Reshaping a nanobody against a Pseudomonas tetratricopeptide repeat protein

Our target is a tetratricopeptide repeat protein from Pseudomonas, or possibly one domain of it: SCAAGARAQLTFLRQAADLPDSAELKSRLAADAGDDEAAYQLAVQQLARQQYEAALDGLLKLFLRNRGYQDDLPRKTLVQVFDLLGNDHPLVTAYRRKLYQALY

Our starting binder is this nanobody, numbered sequentially like the target: EVQLQASGGGLVQAGGSLRLSCAASGSIFDIQPMAWYRQSPGKERELVAKSLGDRTKIADSVKGRFTISNDAAKNTVDLQMNSLKPEDTAVYYCNAVLLRLTYDEFSVENVWGQGTQVTVSS

Backbone model:
Amino acid sequence: SCAAGARAQLTFLRQAADLPDSAELKSRLAADAGDDEAAYQLAVQQLARQQYEAALDGLLKLFLRNRGYQDDLPRKTLVQVFDLLGNDHPLVTAYRRKLYQALY
Amino acid sequence: EVQLQASGGGLVQAGGSLRLSCAASGSIFDIQPMAWYRQSPGKERELVAKSLGDRTKIADSVKGRFTISNDAAKNTVDLQMNSLKPEDTAVYYCNAVLLRLTYDEFSVENVWGQGTQVTVSS
């Protein structure tokens, strides 16, 4: 619903306010592609800016590389984004398909 | 609860054609992998063809003769079987892979339909 989606978006904005900016996080990832913390925090910064495709791409890669990161955060966050966008949104369909392709 | 309904089997002369259809019912969420398998008496079930979105794979033994197609809006997958041979005689099974992705859970489930008999006579 609109209320649920707005609340989820505000949650990402709140989280992003306490994190390093995107430029710093991208620099960390350039130095170490395996920096899971930077990968996740960049996805949050992207979600806060409604850059959903970029965020989903990073979250999917993190999920596949380190599924259990911070108490399964990649999975939990993917689901929150899917719920925010809605099951009919083209990005949700596309990223569910990417999950199937990576797992099968 | 998801159920698969397979149809289109029967008796056909060698060289003939059949079209099998599989429809998924219940909570169909997104495009999921769907496939056709077959099992002849005394043999293990083998993959015939599978589909996920635009990606397909056809078993070597039927390549060029069988075609798989899907309709994501209806959550169906069809197997067009041409140039049938007696060795294609088998029970054909439809399969779907369901991915449960929720806040609390990630898991994978295989769903199987009841088989449909295809008999190819000489």
């Amino acid at each position: 619903s609109c209320a649920a989606g707005a609340r989820a978006q505000l949650t990402f904005l709140r989280q992003a306010a306490d994190l390093p900016d995107s430029a710093e996080l991208k620099s960390r990832l350039a130095a170490d592609a395996g920096d899971d913390e930077a990968a996740y925090q960049l996805a949050v910064q992207q979600l806060a800016r409604q850059q959903y495709e970029a965020a989903l791409d990073g979250l999917l890669k993190l999920f596949l590389r380190n599924r259990g990161y911070q108490d399964d955060l990649p999975r939990k966050t993917l689901v929150q984004v899917f719920d925010l966008l809605g099951n009919d949104h083209p990005l949700v369909t596309a990223y569910r398909r990417k999950l199937y392709q990576a797992l099968y | 609860e998801v159920q698969l309904q397979a149809s289109g089997g029967g008796l056909v002369q060698a060289g003939g054609s059949l079209r099998l259809s599989c429809a998924a019912s219940g909570s169909i969420f997104d495009i999921q992998p769907m496939a056709w398998y077959r099992q002849s008496p005394g043999k293990e079930r083998e993959l015939v063809a599978k589909s996920l979105g635009d990606r397909t794979k056809i078993a070597d033994s039927v390549k060029g003769r069988f075609t798989i197609s899907n309709d994501a809006a209806k959550n169906t997958v069809d197997l067009q079987m041409n140039s049938l041979k007696p060795e294609d005689t088998a029970v054909y099974y439809c399969n779907a892979v369901l991915l449960r992705l929720t806040y609390d859970e990630f898991s994978v489930e295989n769903v199987w339909g009841q088989g449909t008999q295809v008999t190819v006579s000489s």

Every structure and every outcome here comes from computation, with nothing measured at the bench.

We begin with two replacements in the binder's CDR3, V97S and Y103F. V97 makes a backbone hydrogen bond to target Y100 and rests against Y104, while binder Y103 makes one to target R75 and lies along K76 and Q80. Compared with the starting sequence, our working design for now, this variant is predicted to bind worse. Phenylalanine keeps the tyrosine's contacts, but serine only grazes Y100 and Y104. That makes the loss of valine the likelier cause, although the pair doesn't isolate it.

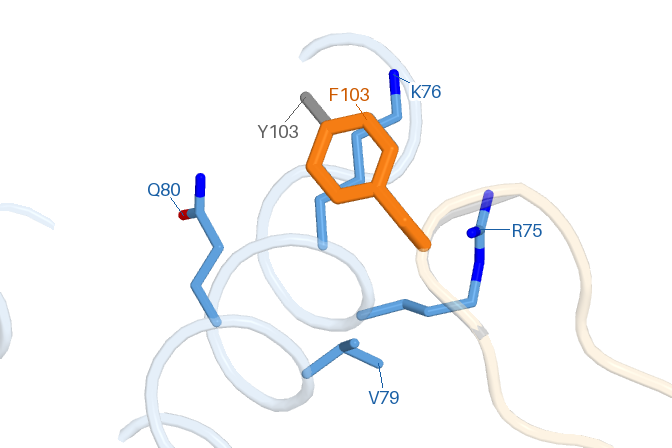
Y103F beside target R75, K76, V79 and Q80, with the old side chain in gray, the new one in orange and target residues in blue. In every panel, a dashed line is a polar contact in that particular model; the text goes by what most predictions agree on, which may be fewer bonds.

Now take L52I in CDR2, where the leucine sits against target Y100 and Q101. L52I makes for an essentially unchanged binder in the prediction, so we keep leucine. Isoleucine touches target Y104 instead, as does binder L99, and the contacts gained may simply balance those lost.

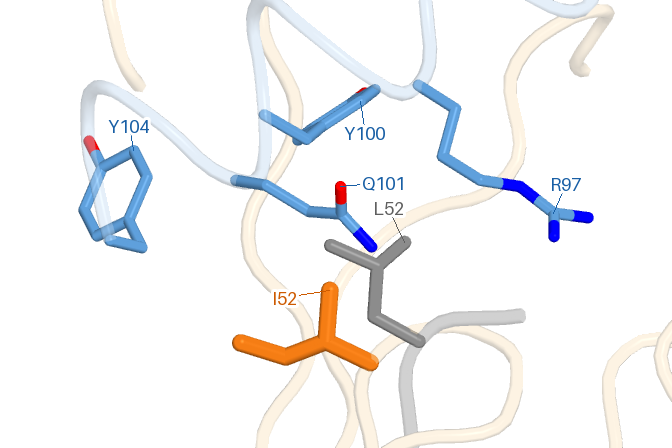
L52I with target R97, Y100, Q101 and Y104.

Next come P33G in CDR1 and Y103P in CDR3. P33 leans on target Y100, and Y103 meets target R75, K76 and Q80. Together they leave predicted binding about where it is, and neither is kept. Glycine loses Y100, and binder L99 shifts from that ring to target R96. The new proline touches V79 and preserves the bond to R75, plausibly because a backbone bond doesn't need the tyrosine ring.

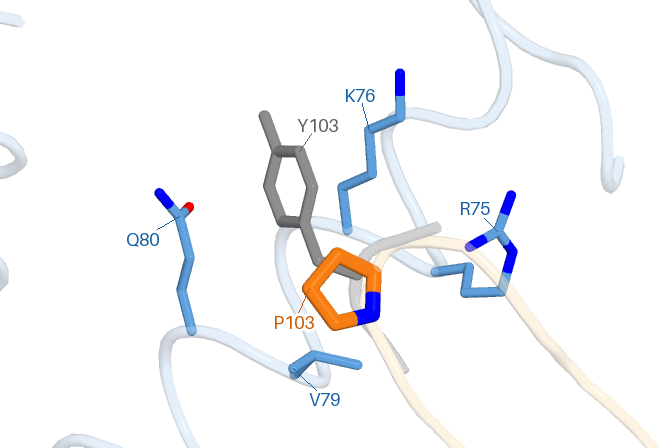
Y103P with target R75, K76, V79 and Q80.

D30M replaces a CDR1 aspartate that lies against target R96 and forms a salt bridge with it. Expected affinity stands roughly level with that of the working design, which stays as it is. Methionine finds no lasting partner, so the salt bridge seems dispensable here. Such bridges often yield little, since both charges must give up some water to form them.

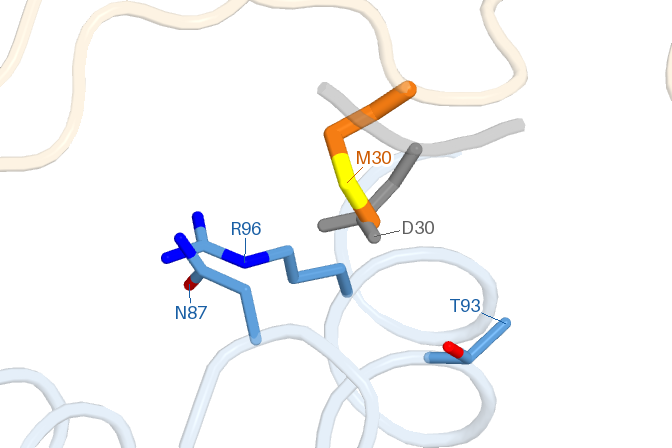
D30M near target N87, T93 and R96.

At the same position we have D30K, joined by T102A in CDR3. D30 pairs with target R96, and T102 has a backbone hydrogen bond to target R75. The variant is predicted to be affinity-lowering, and we leave it behind. Alanine keeps the backbone bond, while lysine makes no stable contact. Since methionine is tolerated, losing the bridge is an unlikely explanation by itself. A positive charge near R96 may be the trouble, or the threonine side chain may matter.

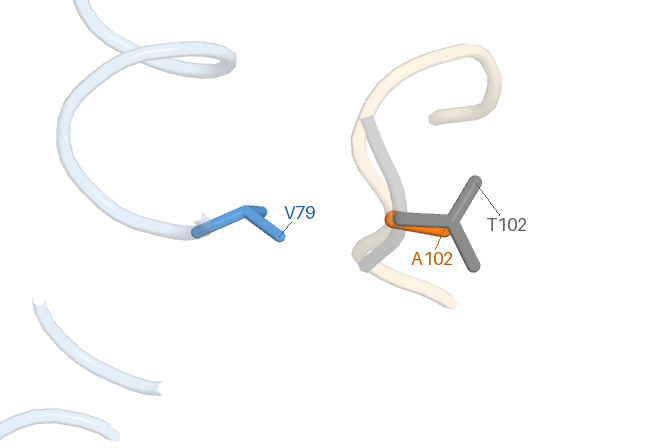
T102A beside target V79.

Consider R55Y in CDR2 with F106S in CDR3. R55 touches target Q101, and F106 nestles among target F63, R67 and L103. Set against the working design, its computed binding is far worse, and it is dropped. The binder can't be placed reliably, so we have no new contacts to read. A small polar serine would plausibly suit F63 and L103 poorly, but we can't separate that from the change at 55.

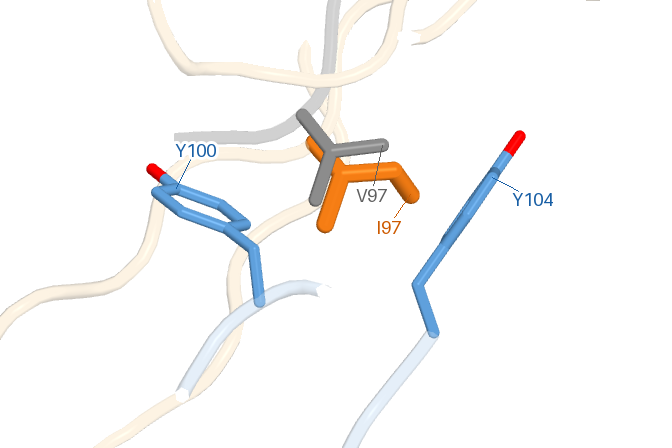
The site of F106S, with target F63, R67, R75 and L103.

L52Y and L99V both concern the target's Y100. Binder L52 touches it and Q101, while binder L99, in CDR3, touches it, makes a backbone bond to it and meets the target's own L99. The pair makes for a binder of much the same predicted strength and isn't retained. Valine contacts target Y100 and L103, tyrosine merely brushes Q101, and binder Q32 and P33 come away from Y100. The contacts don't explain why these losses cost so little.

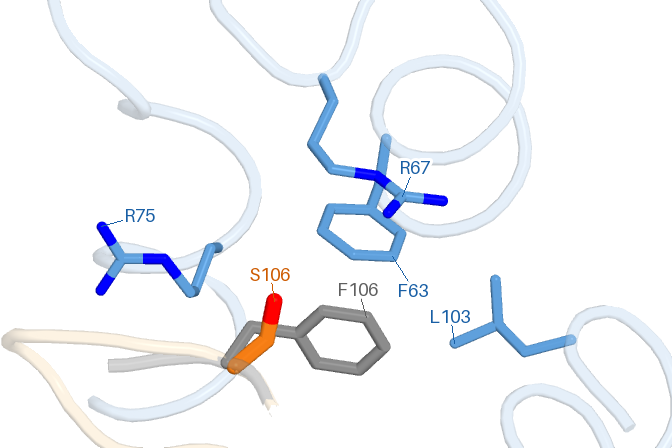
Binder L99V with target L99, Y100, L103 and Y104.

Back in CDR1, P33I replaces the proline resting on target Y100. This replacement strengthens predicted binding, and it enters the working design. Isoleucine still touches Y100, but the contacts around it rearrange. Binder V97 now leans on Y100 in place of Y104, binder L99 moves its backbone bond from Y100 to R96, F106 reaches target L99, and R55 eases off Q101. The gain may come from how the loops settle as a whole.

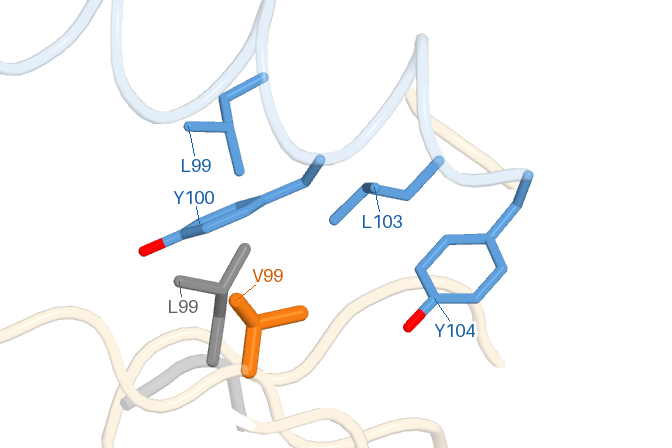
P33I beside target Y100.

G53F puts a ring on a CDR2 glycine that only skims target R97. Modelled affinity stands below that of the working design, so glycine stays. Phenylalanine lies against target R97 and Q101, while binder L52 loses Q101. In this setting, the ring may be taking its place at a neighbor's expense.

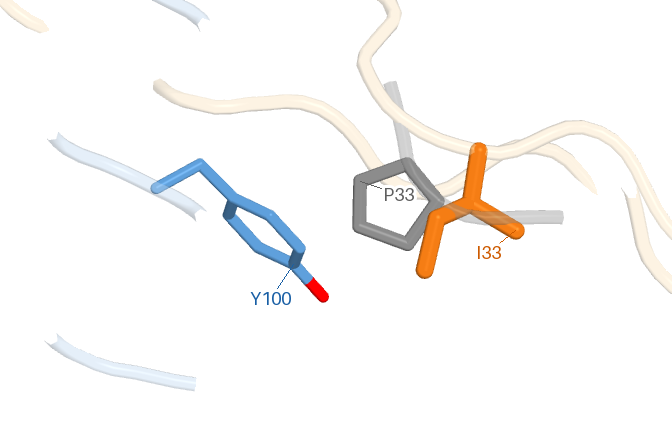
P33I, the replacement carried in the working design, beside target Y100.



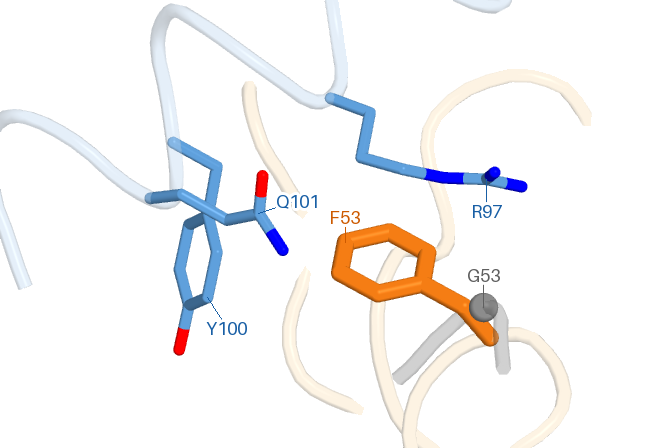
G53F with target R97, Y100 and Q101.

Q32D changes a CDR1 glutamine that sits against target Y100. The prediction marks it as strongly affinity-lowering, and we keep glutamine. Aspartate still touches Y100, and binder Y103 even picks up target Q80, so the contacts don't account for the drop. Perhaps a shorter, charged side chain is costly to shield from water beside that ring. Whatever the reason, this large effect belongs to a single replacement.

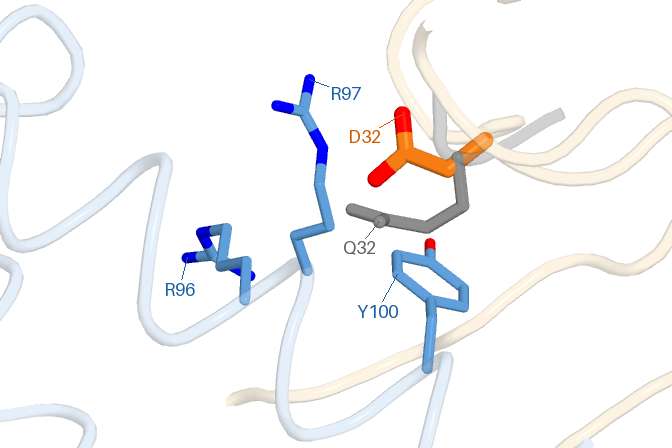
Q32D with target R96, R97 and Y100.

Now we pair I33A with F106I. I33 touches target Y100, and F106 at this stage contacts target F63, L99, L103 and Y104. Weighed against the working design, the variant is predicted to bind better, and both replacements are carried forward. Alanine has no persistent contact, while I106 holds F63 and L103 and adds R75. A branched aliphatic side chain appears to suit this largely hydrophobic patch, though neither replacement can claim the gain alone.

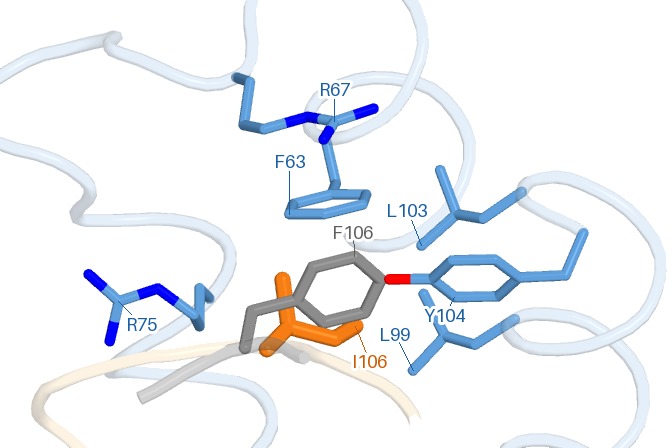
F106I with target F63, R67, R75, L99, L103 and Y104.

L101Y and Y103S both fall in CDR3. L101 fits against target R75, V79 and F82, and Y103 touches target K76 and bonds through the backbone to R75. They make for a far worse binder in the prediction and are discarded. No trustworthy arrangement of the complex emerges. Since an earlier variant tolerates proline at 103, suspicion leans toward a tyrosine too large or polar for the leucine's site, but serine could also loosen the loop.

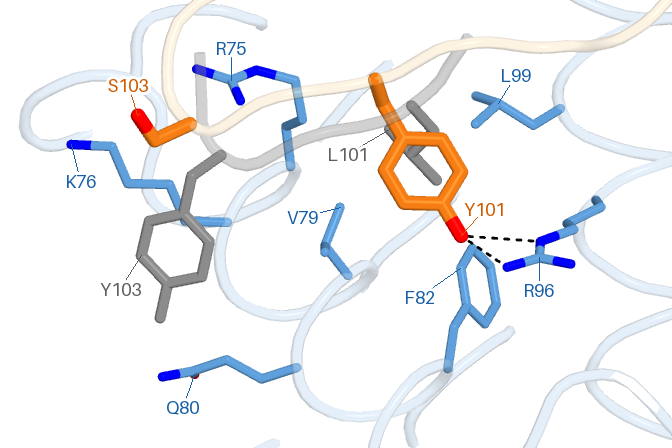
The sites of L101Y and Y103S, with target R75, K76, V79, Q80 and F82.

G53F comes up again, now on the design carrying A33 and I106, where the glycine still just skims target R97. This time it leaves computed binding about as it is, and it isn't adopted. The ring rests on R97 alone, and binder L52 gives up nothing. That fits the idea that the cost of bulk here depends on whether it disturbs its neighbors.

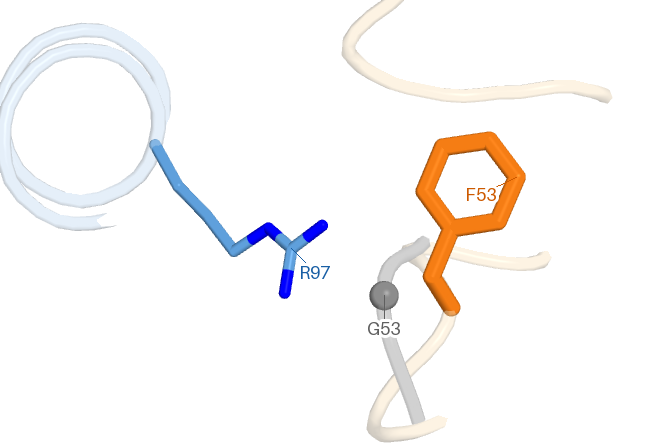
G53F beside target R97.

Next are L99W and S107Y in CDR3. Binder L99 lies against target R96 and makes a backbone bond to it, while S107 lightly touches target Y104. Predicted affinity stands far below that of the working design, so neither stays. Tryptophan spreads over target R96, L99, Y100, L103 and Y104, and binder L101 gains target L78, but the new tyrosine finds no steady partner. Meanwhile the backbone bond disappears, binder I106 loses R75 and L103, and binder V108 loses Y100. The large ring may be prying the rest of the loop away.

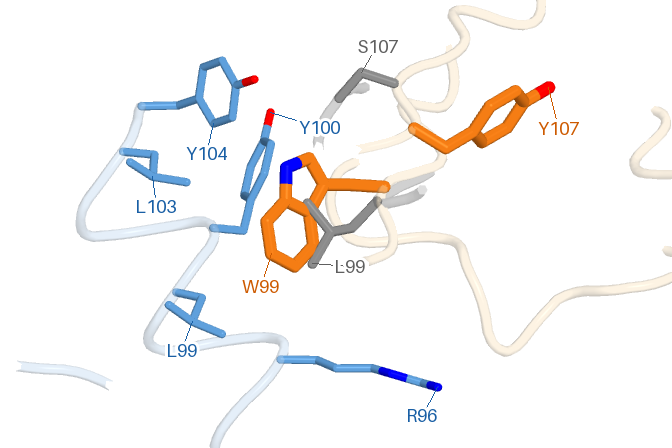
L99W and S107Y with target R96, L99, Y100, L103 and Y104.

In CDR2 we have L52V with R55K. L52 contacts target Y100 and Q101, and R55 by now only brushes Q101. This variant is computed to be affinity-enhancing and becomes the working design. Valine keeps Y100, lysine has no regular contact, and binder A33 now reaches Y100. Smaller side chains may let CDR1 and CDR2 close around that tyrosine, although we can't divide the credit between them.

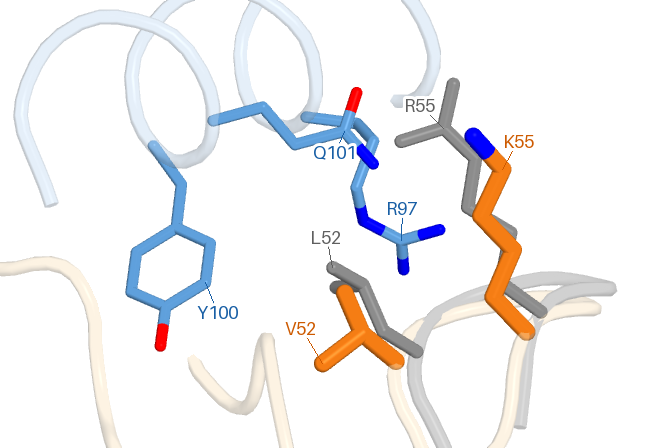
L52V and R55K with target R97, Y100 and Q101.

V97G and N110H sit at opposite ends of CDR3. V97 rests on target Y100, and N110 has no consistent contact. Compared with the working design, the variant's predicted binding is worse, and we set it aside. Histidine lies against target Y104 and hydrogen bonds to it, and binder L99 gains Y100, but glycine scarcely reaches that ring. As with serine earlier, removing the hydrophobic side chain at 97 is the likely cost.

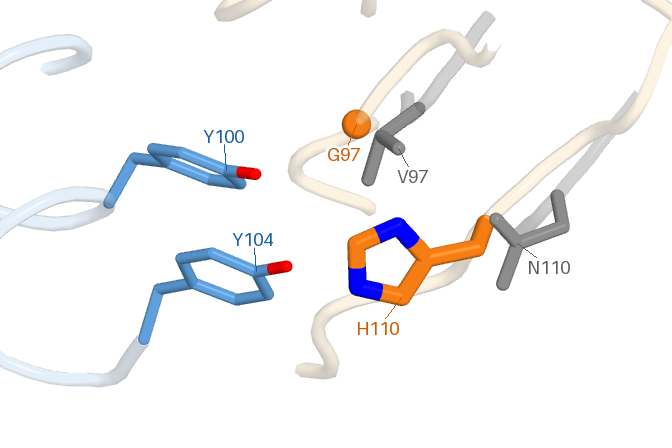
V97G and N110H with target Y100 and Y104.

D30E and L99I change two partners of target R96, which has a salt bridge with D30 and both contact and a backbone bond with binder L99. The pair makes for a weaker predicted binder and isn't kept. Glutamate hardly meets R96, and isoleucine turns to target L99, Y100 and Y104. Binder Q32 gains R96, but A33, V52 and V108 all lose Y100. Because the bridge seems dispensable in D30M, this disturbance around Y100 is the more plausible cause.

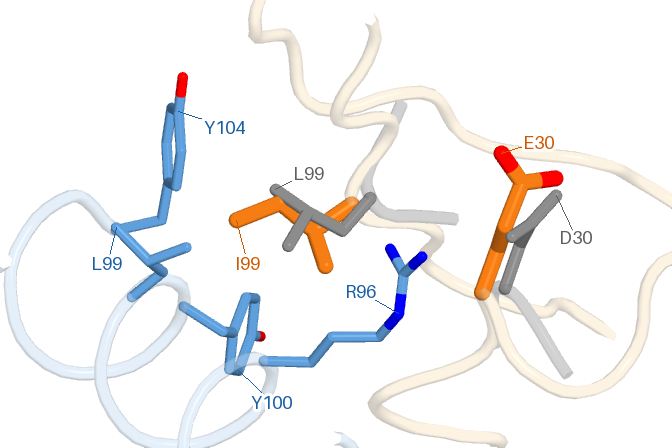
D30E and L99I with target R96, L99, Y100 and Y104.

E105D shortens a CDR3 glutamate that has only a glancing contact with target R75. It leaves expected binding essentially unchanged, and glutamate stays. Aspartate is just as marginal, and although binder D104 gains a backbone hydrogen bond to R75, the same charge at the edge of the interface probably does much the same job.

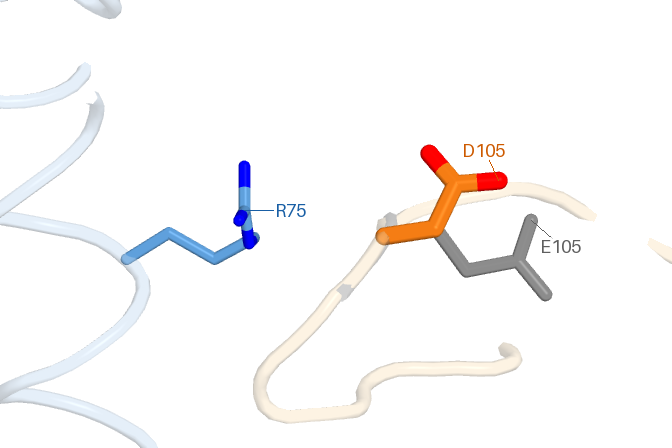
E105D beside target R75.

So the best design overall carries P33A, L52V, R55K and F106I, and it is predicted to bind far better than the start, with a confidently modelled interface. Here is its sequence: EVQLQASGGGLVQAGGSLRLSCAASGSIFDIQAMAWYRQSPGKERELVAKSVGDKTKIADSVKGRFTISNDAAKNTVDLQMNSLKPEDTAVYYCNAVLLRLTYDEISVENVWGQGTQVTVSS

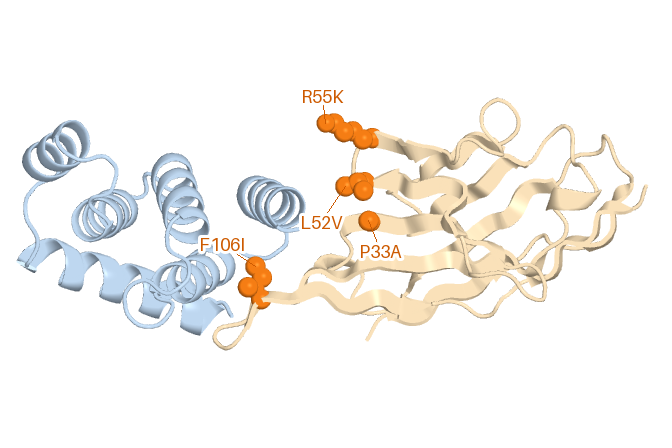
The whole final complex, with the target in pale blue, the binder in pale orange and the side chains that differ from the start as orange spheres.

What does this target want from a binder? The predictions favor modest side chains gathered around its Y100, supplied here by binder Q32, A33, V52, V97 and V108. They favor glutamine at 32, which also hydrogen bonds to target R97, and valine or isoleucine at 97. Positions 33 and 52 accept more variety, with alanine and valine in the best combination.

Along CDR3, they favor medium-sized hydrophobic side chains, with L101 against target R75, V79 and F82, and I106 against target F63, R75 and L103. Binder T102 and Y103 add backbone bonds to R75. Target R96 is held by binder F29, L99 and D30, although that salt bridge appears optional.

The predictions argue most directly against aspartate at 32. With the caution due to paired replacements, they also discourage lysine at 30, serine or glycine at 97, tryptophan or isoleucine at 99, tyrosine at 101 and serine at 106. Extra bulk and extra contacts bring no dependable gain, so the side chain to favor is one that fits its site and lets its neighbors reach theirs.